An aspartate on a helix, with a tyrosine and a proline close by, marks the binding site on the target, a rhodanese-like protein from a chytrid fungus (Chytridiomycota incertae sedis). The sequence may represent just one domain. Every structure and effect described here comes from prediction, and no binding has been measured.

Target: MAAKYMEPEELAKMVKNKSLVSGRDYVIVDVRDEDFAGGHIPNARNIPSHEFLDATLDYVPALENTPRVIFHCALSQVRGPKCAKRFAGTLNELRAEKRALGKEQPVPEVYILRNGFEGWDQLYGNDKELVER

Starting nanobody: QVQLVESGGGLVQAGGSLRLSCAASGYLFSVYKMGWYRQAPGKERELVAGIGPVSGKTYYADSVKGRFTISRDNAKNTVYLQMNSLKPEDTAVYYCAAKDIFARGGPYWGQGTQVTVSS

Predicted structure:
């Protein structure tokens, strides 16, 4: 299992870093449902956890070339970690297949944002560079 | 920029078959869920079938299950809808659609192809 926790302070530095581009250098995957609209991290990709888990393989091309992929839900206790582990496992299987064919490529580092969006909002909820409502 | 061109529509008798094709521009297939929608006169556009870009997981409206089959050929950037056992109720304009897997842009629509099923 390759997923690791990322502290909010580290992600906040990445989001504010003008040299890093969301979608290229990192991607935040927010697996919440209805509560995404009430506030979210800028440029986060939203896909409800059940949809992601139902067809994880379909999300690989959009994410596999990004150095860092950060998953979270509301608290990062159930949905976020589950999706991150599924994604990391899917990447491991695909990498084994590519290695067998002599075509191995670098894979993302997979993270779980500690304490999810609720922890993020508690720390940064008044910072418009870090929360969109 | 995504561009979609449908073909294969026409007039067919009830019980007959048609195969629709949707040719996509060459940068569509790996990050887009593809689907077929239809719109009959006076009705809202409805999802008919969808297919995931990699898993090939398919989705069908209840009204077409067992009769329609969606498939994709990623080498040709083309999505197909095989329509069998056609009914007059299937008469509609059929649209190919591409939706970003994270819904960040689009959906992108083709111009549509008419399917008319005579009784």
């Amino acid at each position: 299992m390759a997923a690791k926790y990322m502290e909010p302070e580290e992600l906040a530095k990445m989001v504010k870093n003008k040299s890093l581009v969301s979608g290229r250098d990192y991607v935040i995957v927010d697996v919440r449902d209805e509560d995404f609209a009430g506030g979210h991290i800028p440029n986060a990709r939203n896909i409800p956890s059940h949809e992601f888990l139902d067809a994880t393989l379909d999300y690989v091309p959009a994410l596999e070339n990004t150095p860092r992929v950060i998953f979270h839900c509301a608290l990062s206790q159930v949905r976020g970690p589950k999706c991150a582990k599924r994604f990391a496992g899917t990447l491991n299987e695909l990498r084994a297949e590519k290695r067998a064919l002599g075509k191995e490529q670098p894979v993302p580092e997979v993270y779980i944002l500690r304490n999810g969006f609720e922890g993020w909002d508690q720390l940064y909820g008044n910072d418009k560079e870090l929360v969109e409502r | 920029q995504v561009q979609l061109v449908e073909s294969g529509g026409g007039l067919v008798q009830a019980g007959g078959s048609l195969r629709l094709s949707c040719a996509a521009s060459g940068y569509l297939f790996s990050v887009y869920k593809m689907g077929w929608y239809r719109q009959a006169p006076g009705k809202e556009r409805e999802l008919v079938a969808g297919i995931g870009p990699v898993s090939g997981k398919t989705y069908y409206a209840d009204s077409v299950k067992g009769r329609f089959t969606i498939s994709r050929d990623n080498a040709k950037n083309t999505v197909y809808l095989q329509m069998n056992s056609l009914k007059p109720e299937d008469t509609a304009v059929y649209y190919c659609a591409a939706k970003d897997i994270f819904a960040r842009g689009g959906p992108y629509w083709g111009q549509g192809t008419q399917v008319t099923v005579s009784s």

Numbering is sequential along each chain, not by an antibody scheme. The nanobody's CDR2 loop meets that aspartate, target Asp58, while CDR1 lies against target Pro61 and CDR3 reaches target Arg45 and Tyr59. All substitutions are in the binder. Each candidate is built on and compared with the incumbent, the best design so far.

## Candidate 1

S30T in CDR1, with G56S and K57T in CDR2, is predicted to bind much more weakly. In the incumbent, binder Ser30 rests on target Pro61, Gly56 grazes target Asp58, and Lys57 forms a salt bridge and a hydrogen bond with target Asp54. The candidate has no reliable pose. Threonine cannot keep the salt bridge, but any of the substitutions could be responsible.

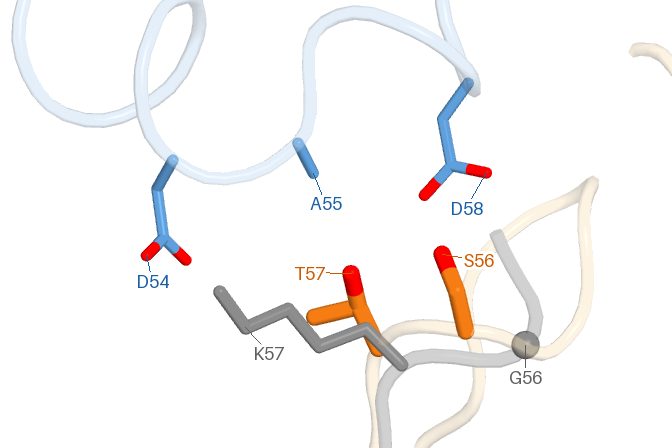
K57T and G56S overlaid on the incumbent's pose near target Asp54, Ala55 and Asp58, with old side chains gray, new ones orange and target residues blue. Each close-up shows one of several predicted models, with close polar atoms joined by dashes; a bond that most other predictions lack is treated as absent in the text.

## Candidate 2

With S55N in CDR2, predicted binding is far weaker. Binder Ser55 hydrogen-bonds to target Asp58 through both backbone and side chain, whereas the asparagine version cannot be placed with confidence. Asparagine also donates hydrogen bonds, but its longer reach probably misfits a geometry suited to a short hydroxyl.

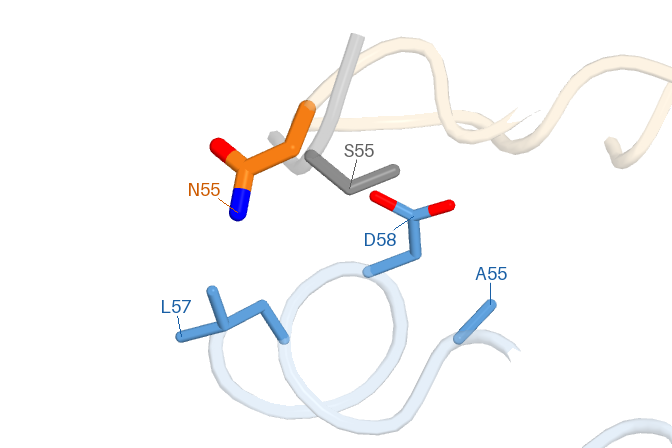
S55N beside target Ala55, Leu57 and Asp58.

## Candidate 3

S30D, K57R and framework-adjacent Y59I together leave predicted binding about the same. Binder Asp30 touches target Pro61 as serine did. Arg57 keeps the salt bridge to target Asp54, though not the hydrogen bond to its backbone, suggesting that either positive side chain can serve. Binder position 59, in CDR2, has no lasting contact before or after. The incumbent stays.

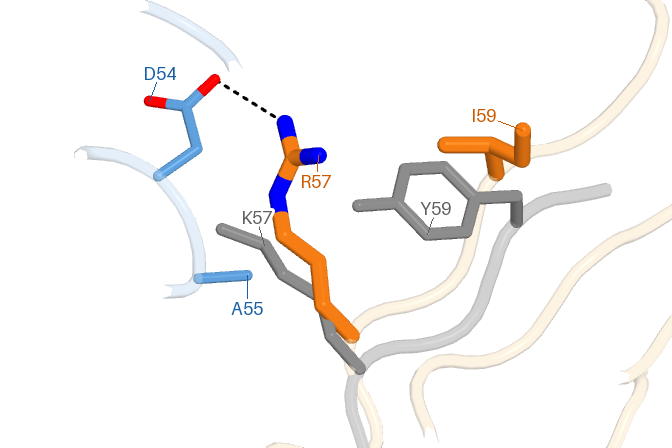
K57R and Y59I with target Asp54 and Ala55.

## Candidate 4

R104L in CDR3 is predicted to bind more tightly. Binder Arg104 lies against target Arg45, bringing like charges together. Leucine keeps the contact without the charge, so relief of repulsion is the likely explanation. The gain comes even though binder Lys57 loses its hydrogen bond to the target Asp54 backbone and binder Phe102 leaves target Ala62. This becomes the incumbent.

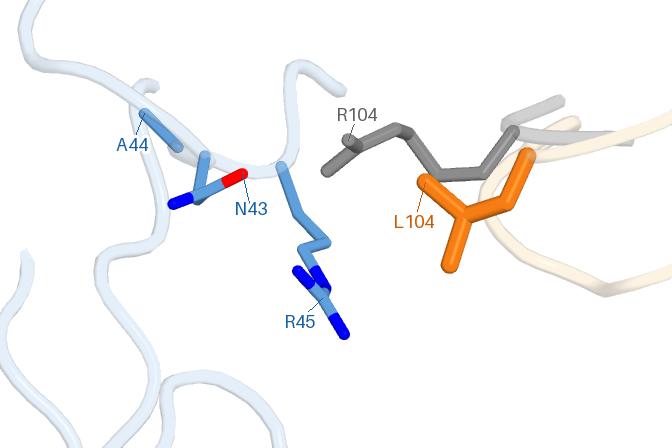
R104L next to target Asn43, Ala44 and Arg45.

## Candidate 5

Combining V54D and Y59F in CDR2 with F102I in CDR3 sharply weakens predicted binding. Binder Val54 sits against target Leu57, Asp58 and Pro61, and Phe102 spans target Arg45, Ile47, Tyr59 and Leu63. Binder Tyr59 only brushes target Asp54 and Ala55. No dependable pose remains. A new negative charge beside target Asp58 and the loss of a broad aromatic ring are both plausible causes, and this candidate cannot separate them.

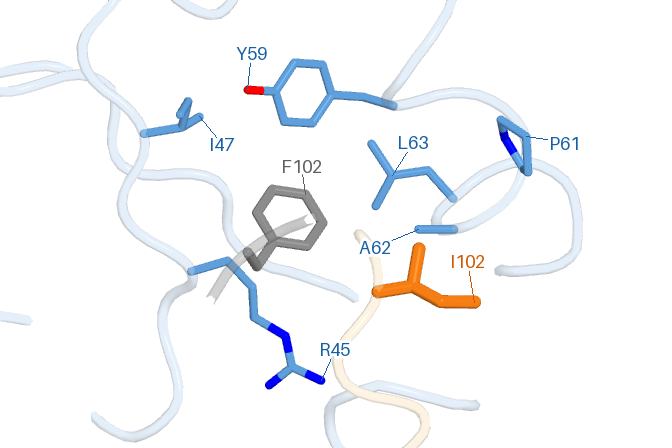
F102I overlaid on the incumbent's pose among target Arg45, Ile47, Tyr59, Pro61, Ala62 and Leu63.

## Candidate 6

L104G is predicted to bind more weakly. Glycine gives up the leucine's contact with target Arg45, and binder Phe102 trades target Tyr59 for Val27 and Ala62. Lacking a charge is apparently not enough here: a side chain resting on Arg45 seems to help, perhaps also by steadying CDR3.

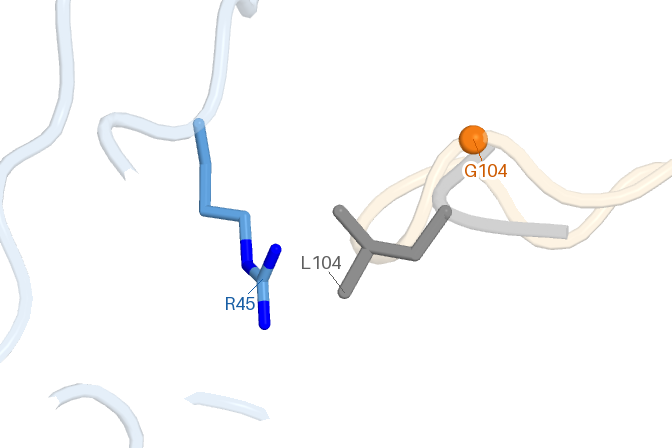
L104G beside target Arg45.

## Candidate 7

S55N, now in the Leu104 background, is again predicted to bind far more weakly. The incumbent's Ser55 still hydrogen-bonds to target Asp58, and the candidate's placement is again uncertain. The change in CDR3 does not make asparagine acceptable in CDR2.

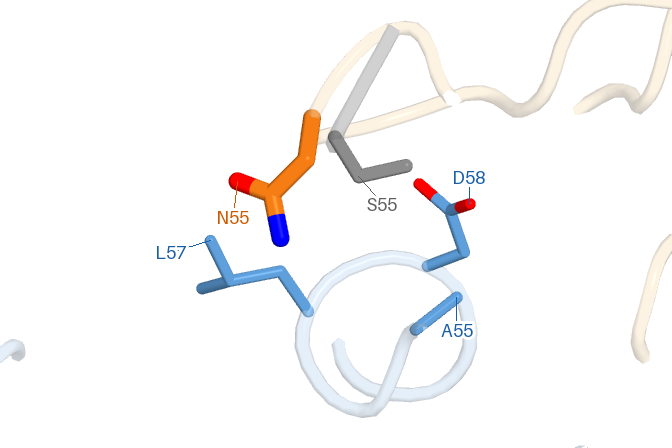
S55N overlaid on the incumbent's pose near target Ala55, Leu57 and Asp58.

## Candidate 8

Predicted binding falls steeply with P53A in CDR2. Binder Pro53 lies against target Asp58, and with alanine the model finds no convincing arrangement. Proline restricts the backbone, so it may also hold neighboring Val54 and Ser55 in position to hydrogen-bond to the aspartate.

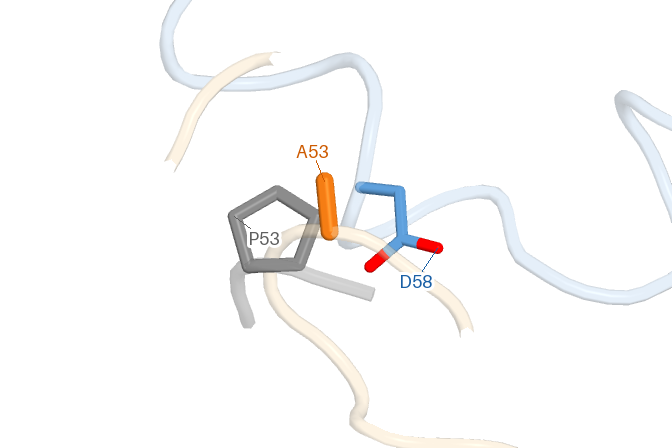
P53A beside target Asp58.

## Candidate 9

S55V is expected to bind much more weakly. Valine replaces the hydroxyl that bonds to target Asp58 with a branched, nonpolar group, and no reliable pose emerges. Along with asparagine, this suggests that the position needs both small size and a hydrogen-bond donor.

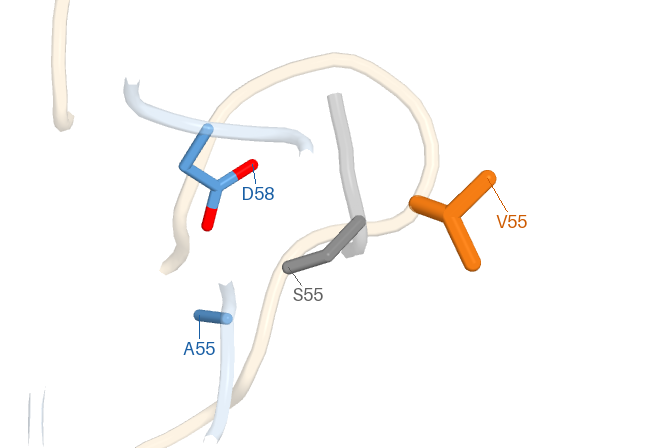
S55V overlaid on the incumbent's pose near target Ala55 and Asp58.

## Candidate 10

For I101F in CDR3, the prediction is far weaker binding. Binder Ile101 fits against target Asp58 and Tyr59, while the phenylalanine version has no well-defined position on the target. The ring is probably too bulky for the space beside this helix.

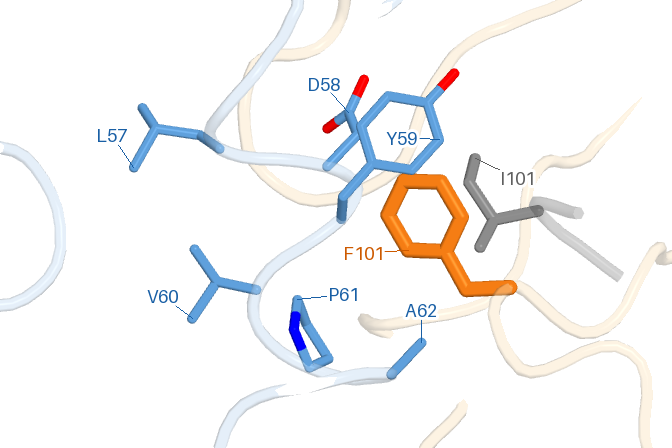
I101F overlaid on the incumbent's pose beside target Leu57 through Ala62.

## Candidate 11

I101V is predicted to bind more tightly. Valine keeps the contact with target Tyr59 and drops the one with Asp58. The contacts alone do not explain the gain, but a shorter side chain may ease crowding near the aspartate, which would fit the phenylalanine result. This candidate takes over as incumbent.

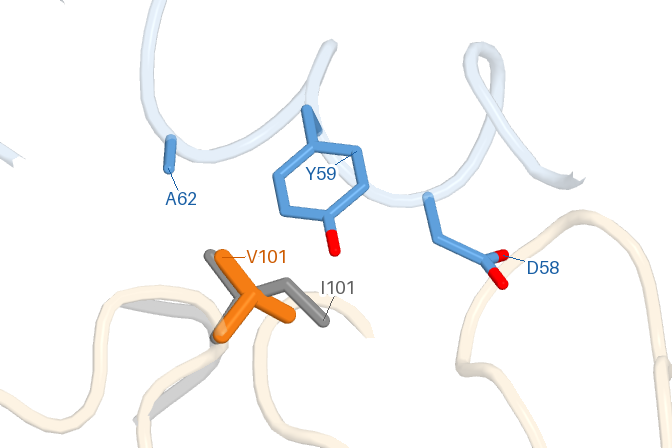
I101V with target Asp58, Tyr59 and Ala62.

## Candidate 12

G56R in CDR2 makes predicted binding much weaker. Binder Gly56 only skims target Asp58, yet the arginine version cannot be confidently placed. Its contacts offer little explanation. Glycine permits backbone angles that other residues disfavor, so replacing it may unsettle the loop in this background.

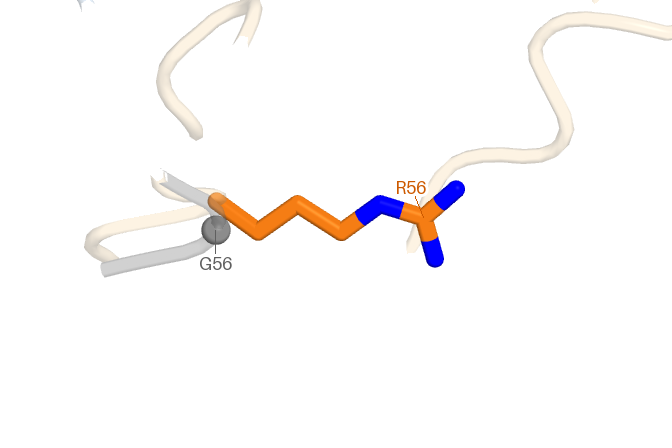
G56R, with no target residue near enough to draw.

## Candidate 13

S30L and G52S, together with G56R, are predicted to bind more tightly. In CDR1, Leu30 makes a nonpolar contact with target Pro61, which the incumbent's serine only grazes. In CDR2, Ser52 hydrogen-bonds to target Asp58, where glycine offered just a glancing contact. Arg56 remains marginal to the interface, and binder Phe102 regains target Ala62. The arginine that is so costly alone is tolerated in this company, though nothing shows that it helps. All three substitutions pass into the new incumbent.

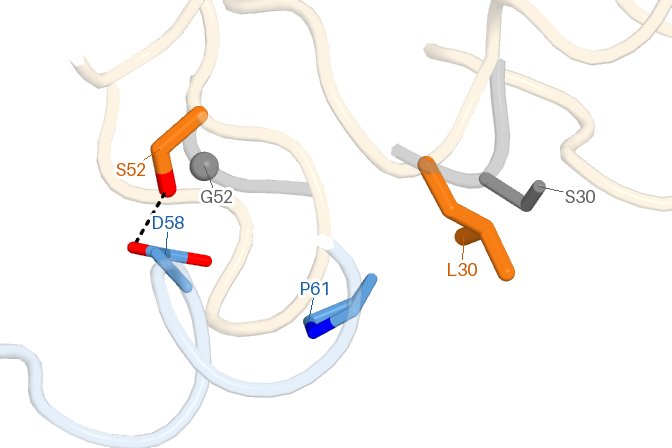
S30L and G52S with target Asp58 and Pro61.

## Candidate 14

With S55K, the design is predicted to bind far more weakly. Lysine could in principle pair with target Asp58, but it replaces the serine's close hydrogen bonding with a long, flexible chain, and the pose becomes uncertain. Geometry seems to matter more here than opposite charge.

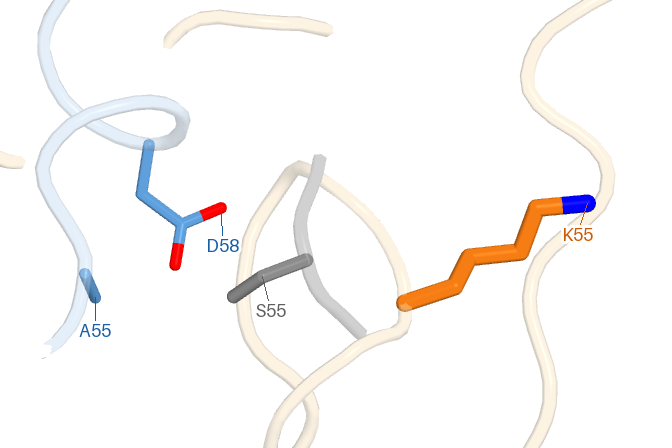
S55K overlaid on the incumbent's pose near target Ala55 and Asp58.

## Candidate 15

A103G in CDR3 makes no appreciable difference to predicted binding. Neither residue holds a contact with the target, which fits the neutral result. The incumbent keeps its alanine.

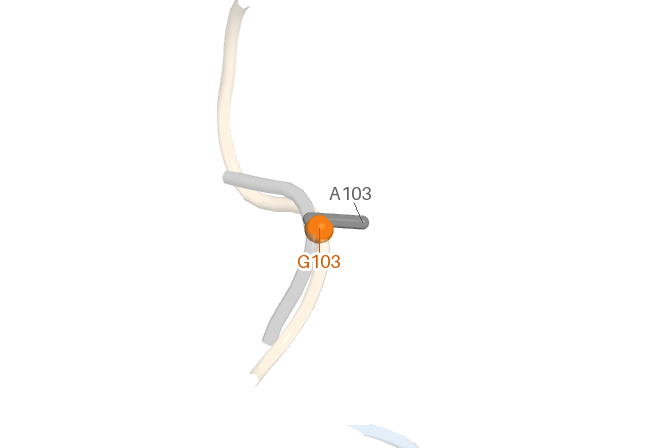
A103G, with no target residue within drawing range.

## Candidate 16

The reversion S52G is predicted to bind much more weakly. The hydrogen bond from binder Ser52 to target Asp58 gives way to a faint contact, and Lys57's recovered hydrogen bond to the target Asp54 backbone does not compensate. This isolates Ser52 as important alongside Leu30 and Arg56, probably because its hydroxyl anchors CDR2. It does not reveal what Leu30 contributes.

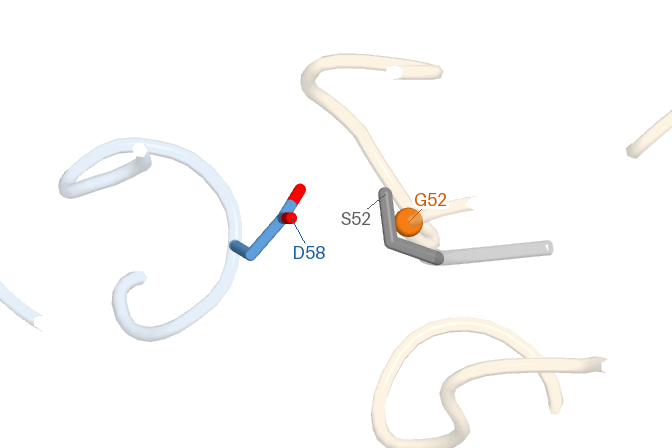
S52G beside target Asp58.

## The resulting design

Candidate 13 is the best overall, carrying S30L, G52S, G56R, I101V and R104L. It has a confidently modelled interface and is predicted to bind far more tightly than the starting nanobody.

Final sequence: QVQLVESGGGLVQAGGSLRLSCAASGYLFLVYKMGWYRQAPGKERELVAGISPVSRKTYYADSVKGRFTISRDNAKNTVYLQMNSLKPEDTAVYYCAAKDVFALGGPYWGQGTQVTVSS

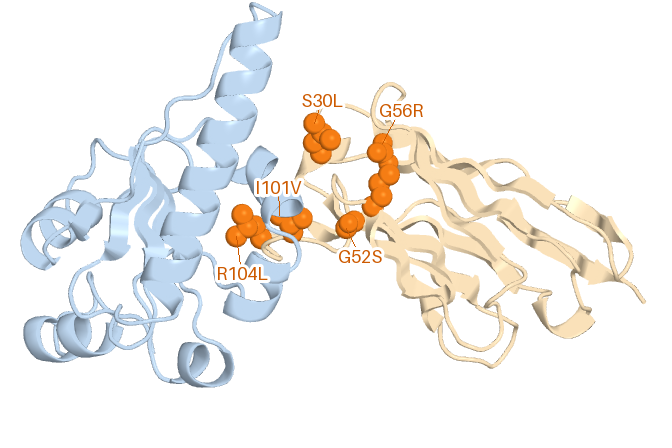
The final complex, with the target pale blue, the binder pale orange and side chains that differ from the start as orange spheres.

## What this target wants

The predictions favor a close ring of hydrogen-bond donors around target Asp58: serines at binder positions 52 and 55, plus the backbone of Val54 and Ser55, with Pro53 retained. Asparagine, valine and lysine at 55 are all strongly disfavored. Replacing Gly56 calls for care, since arginine is tolerated only with Leu30 and Ser52 present.

Around this polar core, the favored contacts are mostly nonpolar. Binder Leu30, Val31 and Val54 cover target Pro61, and Phe102 spreads across target Arg45, Ile47, Tyr59, Ala62 and Leu63, although none of these is tested alone. Position 101 does best with a small valine against target Tyr59 and poorly with phenylalanine. Opposite target Arg45, position 104 favors an uncharged leucine over either arginine or glycine. A lysine or arginine at binder position 57 preserves the modelled salt bridge to target Asp54.